# Fitting an antibody to a family I36 peptidase inhibitor

This site asks an antibody to handle two kinds of chemistry at once: strands that display aromatic rings, and neighbouring loops that offer glycines, exposed backbone and charges of both signs. The target is a peptidase inhibitor family I36 protein from Actinomycetes, and the binder is an antibody Fv.

Target sequence: MRKLATGTLLATLILVSVPGAPAAQAASDTGTFCLYEHDDFKGGKWCIAGAPHRGYKRDDNLGNNYWSGTQRKVNNGASSMKNTTRCSITLFDDYALGTGPTYYAQIRSQDADLTNNGMDNKASSLYMNCD

Starting Fv: VH: QVQLVQSGAEVKKPGASVKVSCKASGYRSHLNIIHWVRQAPGQGLEWVGWIFLDIDVTFYAQKFRGRVTMTRDTSISTAYMELSRLRSDDTAVYYCARVNYLGGIVIMAYWGRGTLVTVSS VL: QAVLTQPPSVSGAPGQRVTISCTGSSSNIGGGYHVHWYQQLPGTAPKLLIYGNSNRASGVPDRFSGSKSGTSASLAITGLQAEDEADYYCQSDDKSLKAEVFGGGTQLTVL

Folding the sequences together gives this model.
Amino acid sequence: MRKLATGTLLATLILVSVPGAPAAQAASDTGTFCLYEHDDFKGGKWCIAGAPHRGYKRDDNLGNNYWSGTQRKVNNGASSMKNTTRCSITLFDDYALGTGPTYYAQIRSQDADLTNNGMDNKASSLYMNCD
Amino acid sequence: QVQLVQSGAEVKKPGASVKVSCKASGYRSHLNIIHWVRQAPGQGLEWVGWIFLDIDVTFYAQKFRGRVTMTRDTSISTAYMELSRLRSDDTAVYYCARVNYLGGIVIMAYWGRGTLVTVSS
Amino acid sequence: QAVLTQPPSVSGAPGQRVTISCTGSSSNIGGGYHVHWYQQLPGTAPKLLIYGNSNRASGVPDRFSGSKSGTSASLAITGLQAEDEADYYCQSDDKSLKAEVFGGGTQLTVL
């Protein structure tokens, strides 16, 4: 029957490959910030890339993000993190950088158990500052 | 080091507005949030809201929504709190407080000396 | 009145131990949110004393300690000294109010 997978997947890659030198070098040099569903960096994993320059990123609703390869939402589900970026990350309990408890991930840091810092299974939005 | 310099005392009549400033100087951090907290004479601390200095994001306590506006001027690292339709029970010292982070915990670590706002006829 | 309940005053003699309670609810302290403590000397701005339930701020002597259990938190001061005479406030986050919330404050008198 039709080769549905053929055209659509390649079109996506083509958009990504405007690539010229898409931040290929920068992506590898900037590291990632990753949340994990369970303690000790286990379970589902969700990551965002750092940035090579000063700037800010934000995700106003981690409920629009899923643990890789699953249908389980990231919001209210993270228990550990790794930050290999040069950027700091602030996790917020509420959506859209709302009030409530916050957790600050220093550059190039990790935390095997967010319970120790009051953020276990609470994060719903984040702010990334690459200074 | 981190310093928060607030504007001077103000005397206002009921129905007026007041705009208090808070200039942050010293070490820049990756998280530049300023809280505003007030204290009526002889009373406890009351949270008014917060503002990011780096981006235009604010959050106000419900009690003050519709009367408070927080703004910033990033070129001079200054936060402002404006309170309108003043009443006598708005008489208070208004503190700004800048967050810091320790071990992943975000806290109101640095406080200005406060700005006395007196509302009287 | 205040979302977090503290005794209005406590007192103790020099060298004694005093505790200051801070009682909240499931929407704040009981919901897993941190408790912070501030000391306010007469005529001055609040100063961070304890953060994240039990961590001392820089320069705070180890005779100050904080703890949290259930919906309540406690500040303990041992070896009470005259300079400890101040007002003390607990603070946490409240999910229902979407606010930072303070206790009503406790006036500590050193006899």

Binder residues carry HC or LC for the heavy or light chain, and unprefixed residues are the target's. Numbering is sequential along each chain. All structures are predicted, and every effect comes from comparing modelled interfaces, with nothing measured.

At the start, the HC loops cover the strands around Y56, Y104 and Y127 and reach over to L97, while the LC meets loop residues including D93, D94, P101 and K122. Each step makes one or two swaps in the template, the best design so far.

## Step 1: HC V106L + LC Y33V

HC V106 rests on T102 and Y104, while LC Y33 hydrogen-bonds to target D93 and lies against P101 and K122. With both swapped, predicted affinity is about the same, so the template stays.

The leucine extends to P101 and Y103, but the valine finds no steady partner, and LC K95 loses its salt bridge to target D93. Gains and losses may cancel.

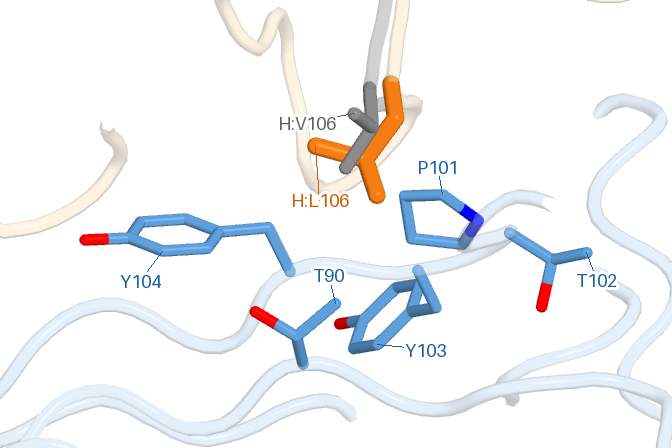
HC V106L beside P101, T102, Y103 and Y104, with the old side chain gray, the new one orange and target residues blue. Only one of the repeated predictions is pictured each time, with dashes for its possible hydrogen bonds; the text counts only contacts that most of the models share.

## Step 2: HC V57H + LC Y33G

HC V57, in CDR-H2, only grazes R58, and LC Y33 again starts against target D93, P101 and K122. The pair brings a large predicted gain and becomes the template.

The histidine lies against L97 and hydrogen-bonds to the backbone of A96 and L97, while the glycine makes no lasting contact. A polar ring plausibly suits this exposed backbone better than valine, though this step cannot divide the credit.

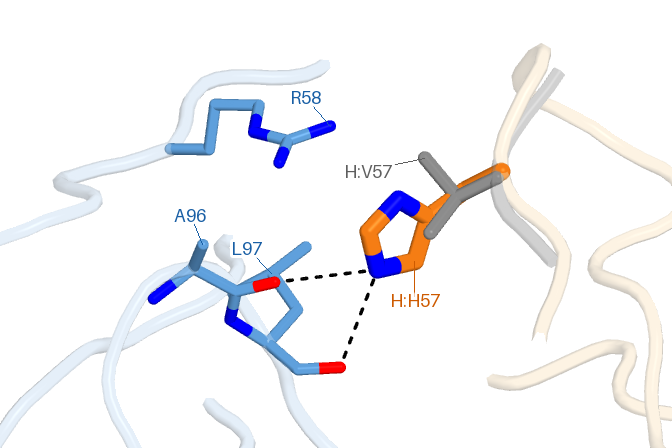
HC V57H with R58, A96 and L97.

## Step 3: HC D54N + HC F59I

Also in CDR-H2, HC D54 leans on Y56, and HC F59 covers L97 and G98. Computed binding hardly moves, and neither swap is kept.

The asparagine retains Y56, whereas the isoleucine merely brushes T99. Neither the charge nor the ring seems essential in this template, unless their effects offset each other.

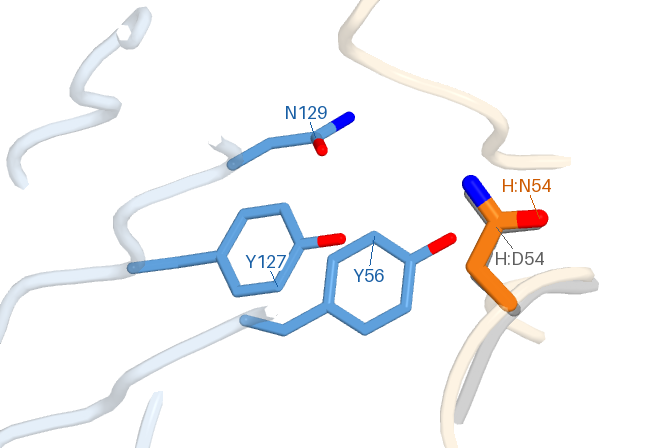
HC D54N near Y56, Y127 and N129.

## Step 4: HC D54V + LC H34L

HC D54 touches Y56, and LC H34, in CDR-L1, sits against N117 and hydrogen-bonds to its backbone. These swaps are predicted to destabilize the complex greatly and are dropped.

The Fv has no reliable placement, so there are no new contacts to read. Both swaps replace polar groups with hydrocarbon, and leucine cannot supply the histidine's hydrogen bond, but either could be responsible.

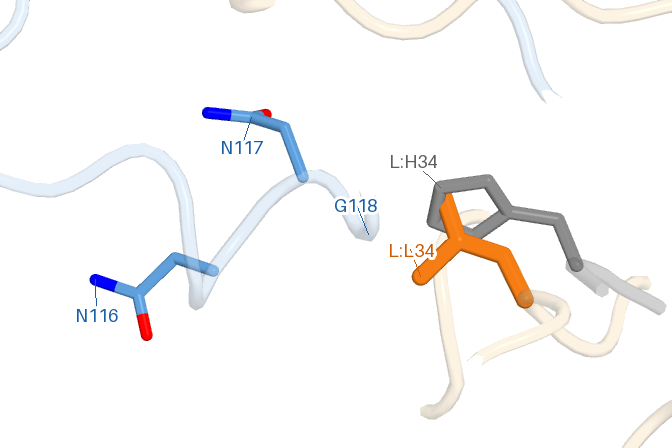
LC H34L beside N116, N117 and G118.

## Step 5: HC Y101H + HC V106I

In CDR-H3, HC Y101 lies against Y104, while HC V106 now only skims T102 and Y104. The modelled interaction gets stronger, and both swaps enter the template.

The histidine and isoleucine both settle against Y104. Elsewhere, LC K95 gains P101 and HC H30 leaves Y104. Isoleucine's extra carbon may improve the fit around that ring, although the histidine could matter as much.

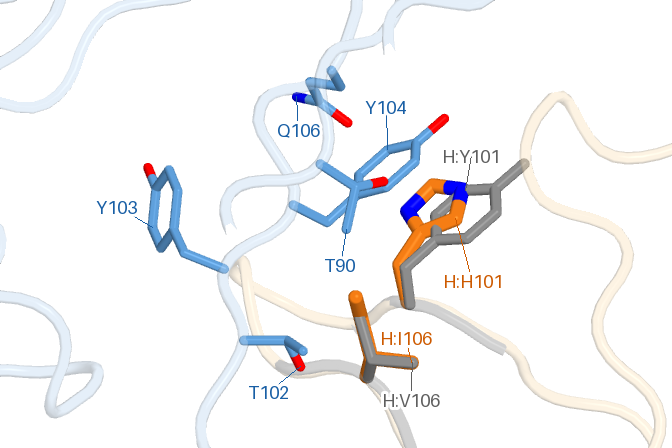
HC Y101H + HC V106I around T102, Y103, Y104 and Q106.

## Step 6: HC L31K + HC F59H

HC L31, in CDR-H1, spans Y104 and Y127, and HC F59 lies over L97 and G98. Computed binding goes down sharply, leaving the template unchanged.

The resulting arrangement is too uncertain to interpret. Burying a lysine's charge in an aromatic patch could be costly, as could a more polar ring beside L97.

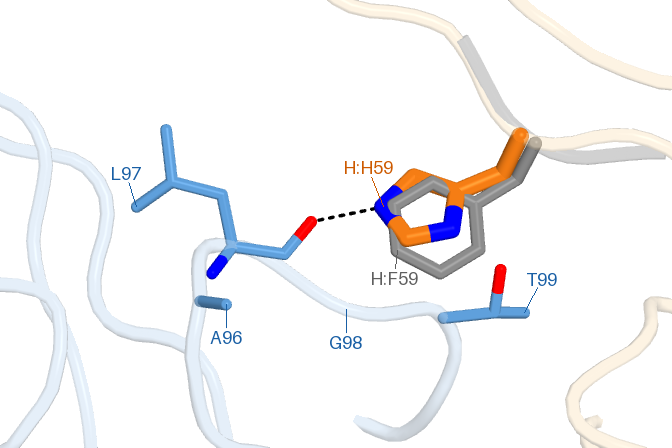
HC F59H along A96, L97, G98 and T99.

## Step 7: HC H30R + HC H57Y

HC H30 contacts S88, N129 and D131, hydrogen-bonding with N129, while HC H57 bonds to the L97 backbone. Predicted affinity is much lower, and the pair is discarded.

The arginine forms a salt bridge with D131, and the tyrosine bonds to the A96 backbone. However, the side-chain bonds to the N129 and L97 backbones vanish, HC L31 leaves Y127, and LC G31 loses its backbone bond to K122. The larger residues may shift the whole Fv, outweighing attractive local contacts.

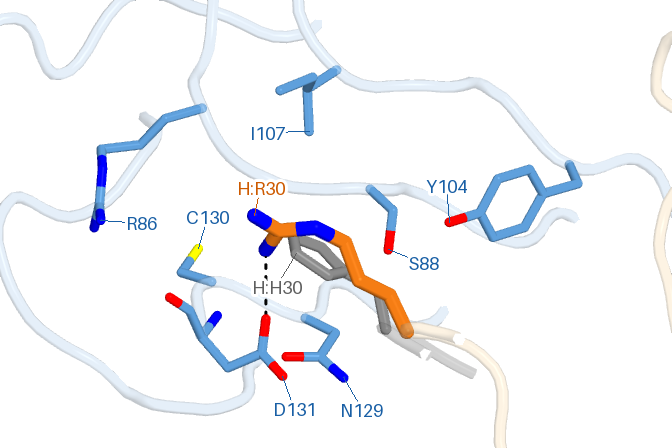
HC H30R among S88, I107, N129 and D131.

## Step 8: HC I55Y

HC I55, in CDR-H2, nestles against Y56 and Y127. The swap causes a large predicted loss, so isoleucine stays.

No dependable binding geometry emerges. A likely explanation is that the space beside these tyrosines takes a compact aliphatic group but cannot fit another long ring.

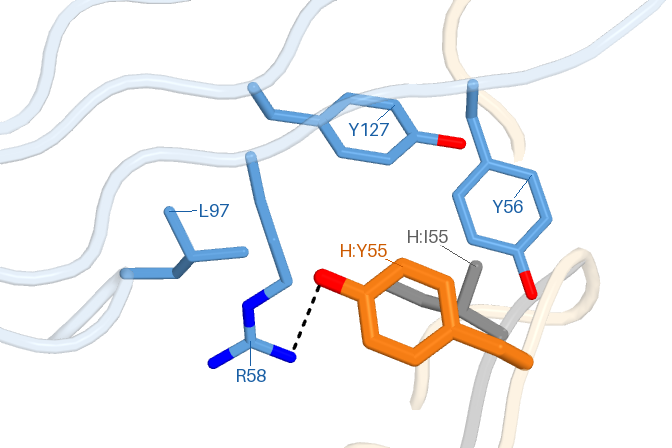
HC I55Y with Y56, R58, L97 and Y127.

## Step 9: LC K95N

LC K95, in CDR-L3, forms a salt bridge with target D93 and touches P101, though it lies near the like-charged K122. The modelled interaction gets far weaker, and the template keeps its lysine.

The asparagine scarcely reaches target D93 or K122, and LC D93 comes away from G100 and P101. Lysine's charge and reach apparently outweigh any repulsion from K122.

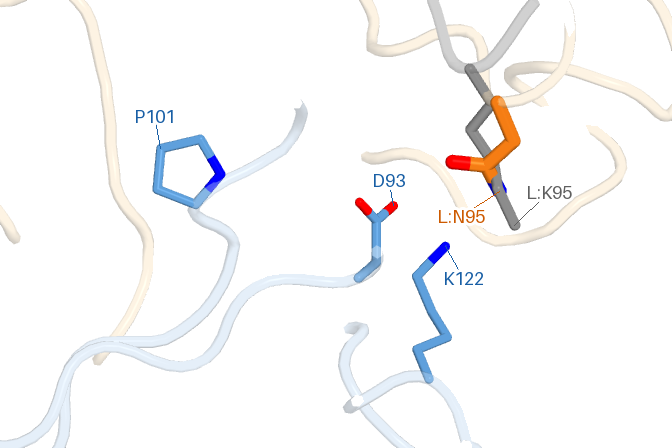
LC K95N near target D93, P101 and K122.

## Step 10: HC H57V

HC H57 holds L97 through packing and a hydrogen bond to its backbone. Restoring the starting valine is predicted to destabilize the complex, so histidine remains.

The valine makes only glancing contact with R58 and L97. This isolates a contribution from the histidine introduced in step 2, probably through its fit to the loop, without showing what LC Y33G adds.

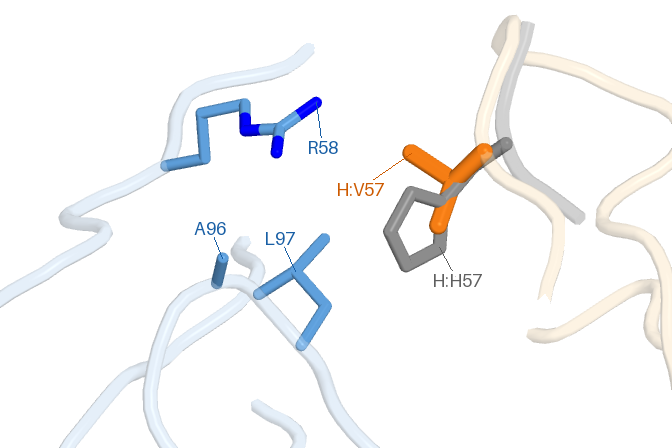
HC H57V beside R58, A96 and L97.

## Step 11: HC G103H

HC G103, in CDR-H3, is just within reach of N117. Predicted affinity is essentially unchanged, and the swap is not adopted.

The histidine also only grazes N117, suggesting room for a side chain but little for it to grip.

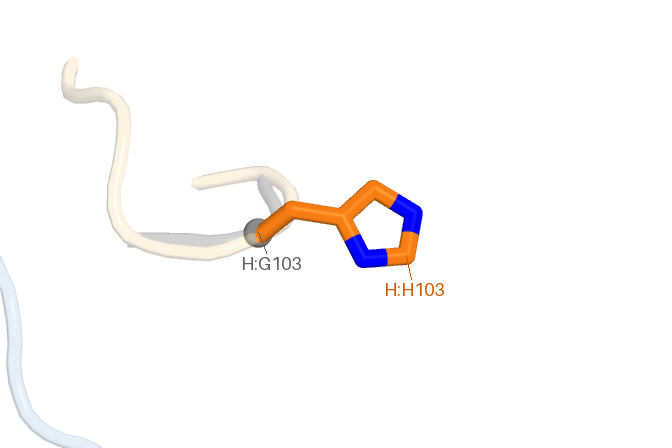
HC G103H, with no target residue near enough to be drawn.

## Step 12: LC K98N

LC K98, in CDR-L3, makes a salt bridge with D94. Computed binding goes down, and the lysine is retained.

The asparagine has only marginal contact with D94 and T99, and LC K95 slips off P101. As in step 9, a short neutral amide seems a poor substitute opposite an aspartate.

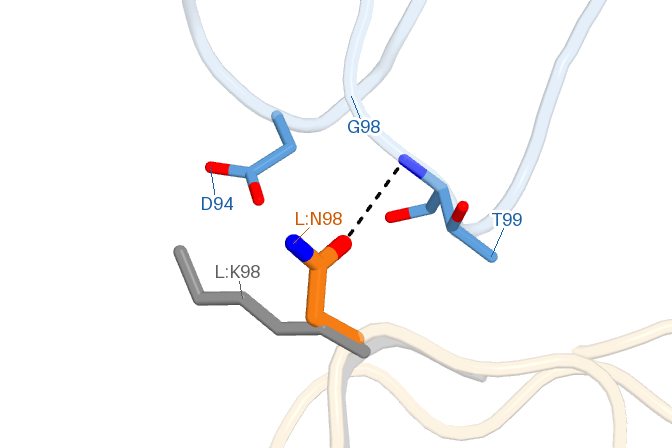
LC K98N with D94, G98 and T99.

## Step 13: HC F52L

HC F52, in CDR-H2, rests against Y127. This swap is predicted to stabilize the complex and joins the template.

The leucine keeps that contact, and nearby HC D54 gains a hydrogen bond to Y127. The smaller hydrophobic side chain may let the loop settle so that its neighbour can reach the tyrosine.

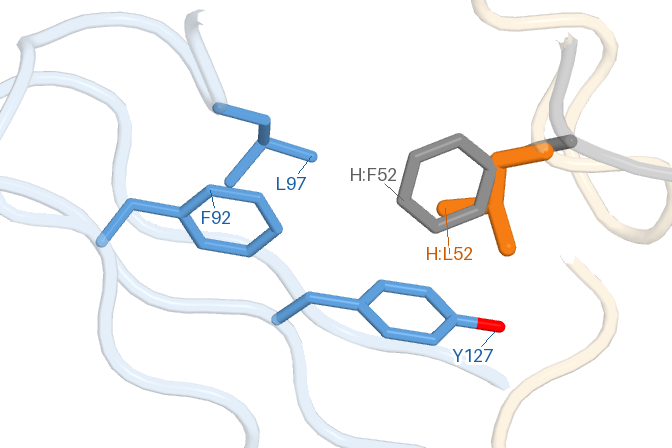
HC F52L among F92, L97 and Y127.

## Step 14: HC D54G + LC G31L

HC D54 now hydrogen-bonds to Y127 and N129 while touching Y56, and LC G31 bonds to K122 through its backbone. The result is a large predicted loss, and neither swap is carried forward.

The leucine preserves the backbone bond, but the glycine gives up the aspartate's interactions and just brushes Y127. That makes HC D54G the likelier cause, although leucine could also strain CDR-L1.

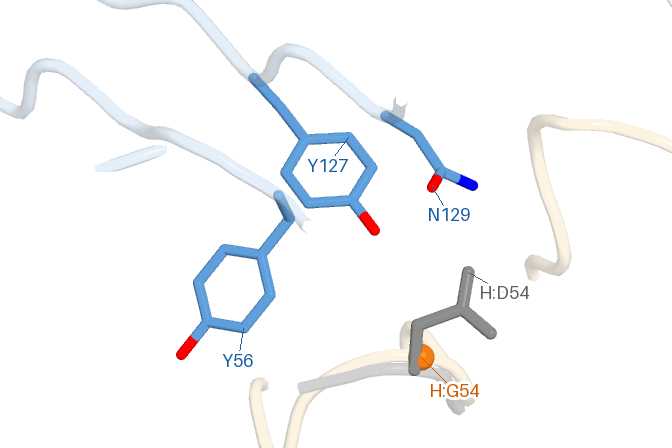
HC D54G beside Y56, Y127 and N129.

## Step 15: HC H30L + LC D93Y

HC H30 touches S88 and D131 and bonds through its backbone to N129, while LC D93 lies on G100 and P101. The modelled interaction gets weaker, so the template stands.

Both replacements keep those contacts, and the tyrosine adds a hydrogen bond to the T99 backbone. However, LC K95 loses P101 and its salt bridge to target D93. The bulky ring may displace that lysine, though the HC swap could also contribute.

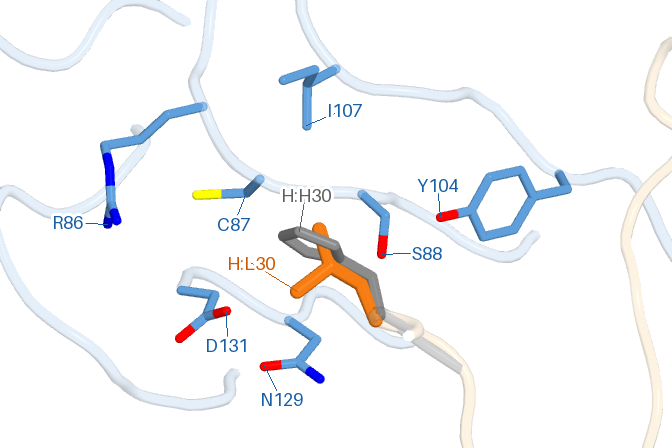
HC H30L near S88, N129 and D131.

## The final template: HC F52L + HC V57H + HC Y101H + HC V106I + LC Y33G

The best design is the template from step 13, which includes the swaps of steps 2 and 5. Its interface is modelled with confidence, and its predicted affinity is far higher than at the start.

Final Fv: VH: QVQLVQSGAEVKKPGASVKVSCKASGYRSHLNIIHWVRQAPGQGLEWVGWILLDIDHTFYAQKFRGRVTMTRDTSISTAYMELSRLRSDDTAVYYCARVNHLGGIIIMAYWGRGTLVTVSS VL: QAVLTQPPSVSGAPGQRVTISCTGSSSNIGGGGHVHWYQQLPGTAPKLLIYGNSNRASGVPDRFSGSKSGTSASLAITGLQAEDEADYYCQSDDKSLKAEVFGGGTQLTVL

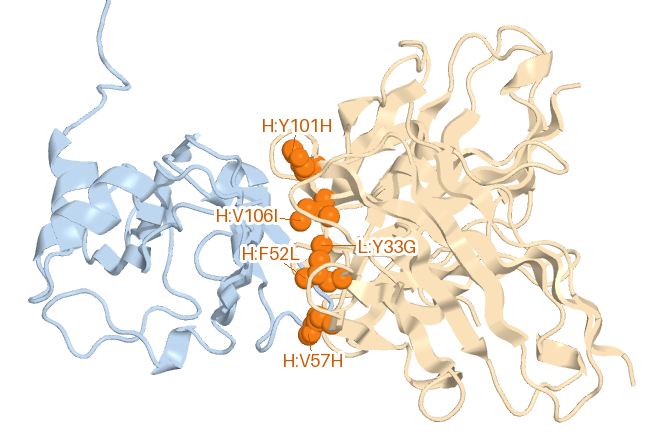
The whole final complex, with the target pale blue, the binder pale orange and side chains that differ from the start as orange spheres.

## What this target asks of a binder

Over the aromatic strands, the predictions favor aliphatic side chains: HC L31, HC L52 and HC I55 around Y127, and HC I106 on Y104 alongside HC H101. Single swaps support HC L52 and HC I55, while the evidence for the others comes from pairs.

Around that patch, they favor well-placed polar groups. HC H57 suits the L97 backbone, and LC K95 and LC K98 supply long, positive partners for target D93 and D94. Less directly, they support keeping hydrogen-bonding residues at HC 54 and LC 34. The backbones of HC H30, HC G104 and LC G31 add bonds to N129, Y104 and K122, respectively.

LC 33 can do without a side chain, and histidine at HC 103 offers no predicted gain. The predictions argue against large rings at HC 52 and HC 55, against short neutral replacements for either lysine, and, more tentatively, against added bulk that wins a local contact while disturbing others across the interface.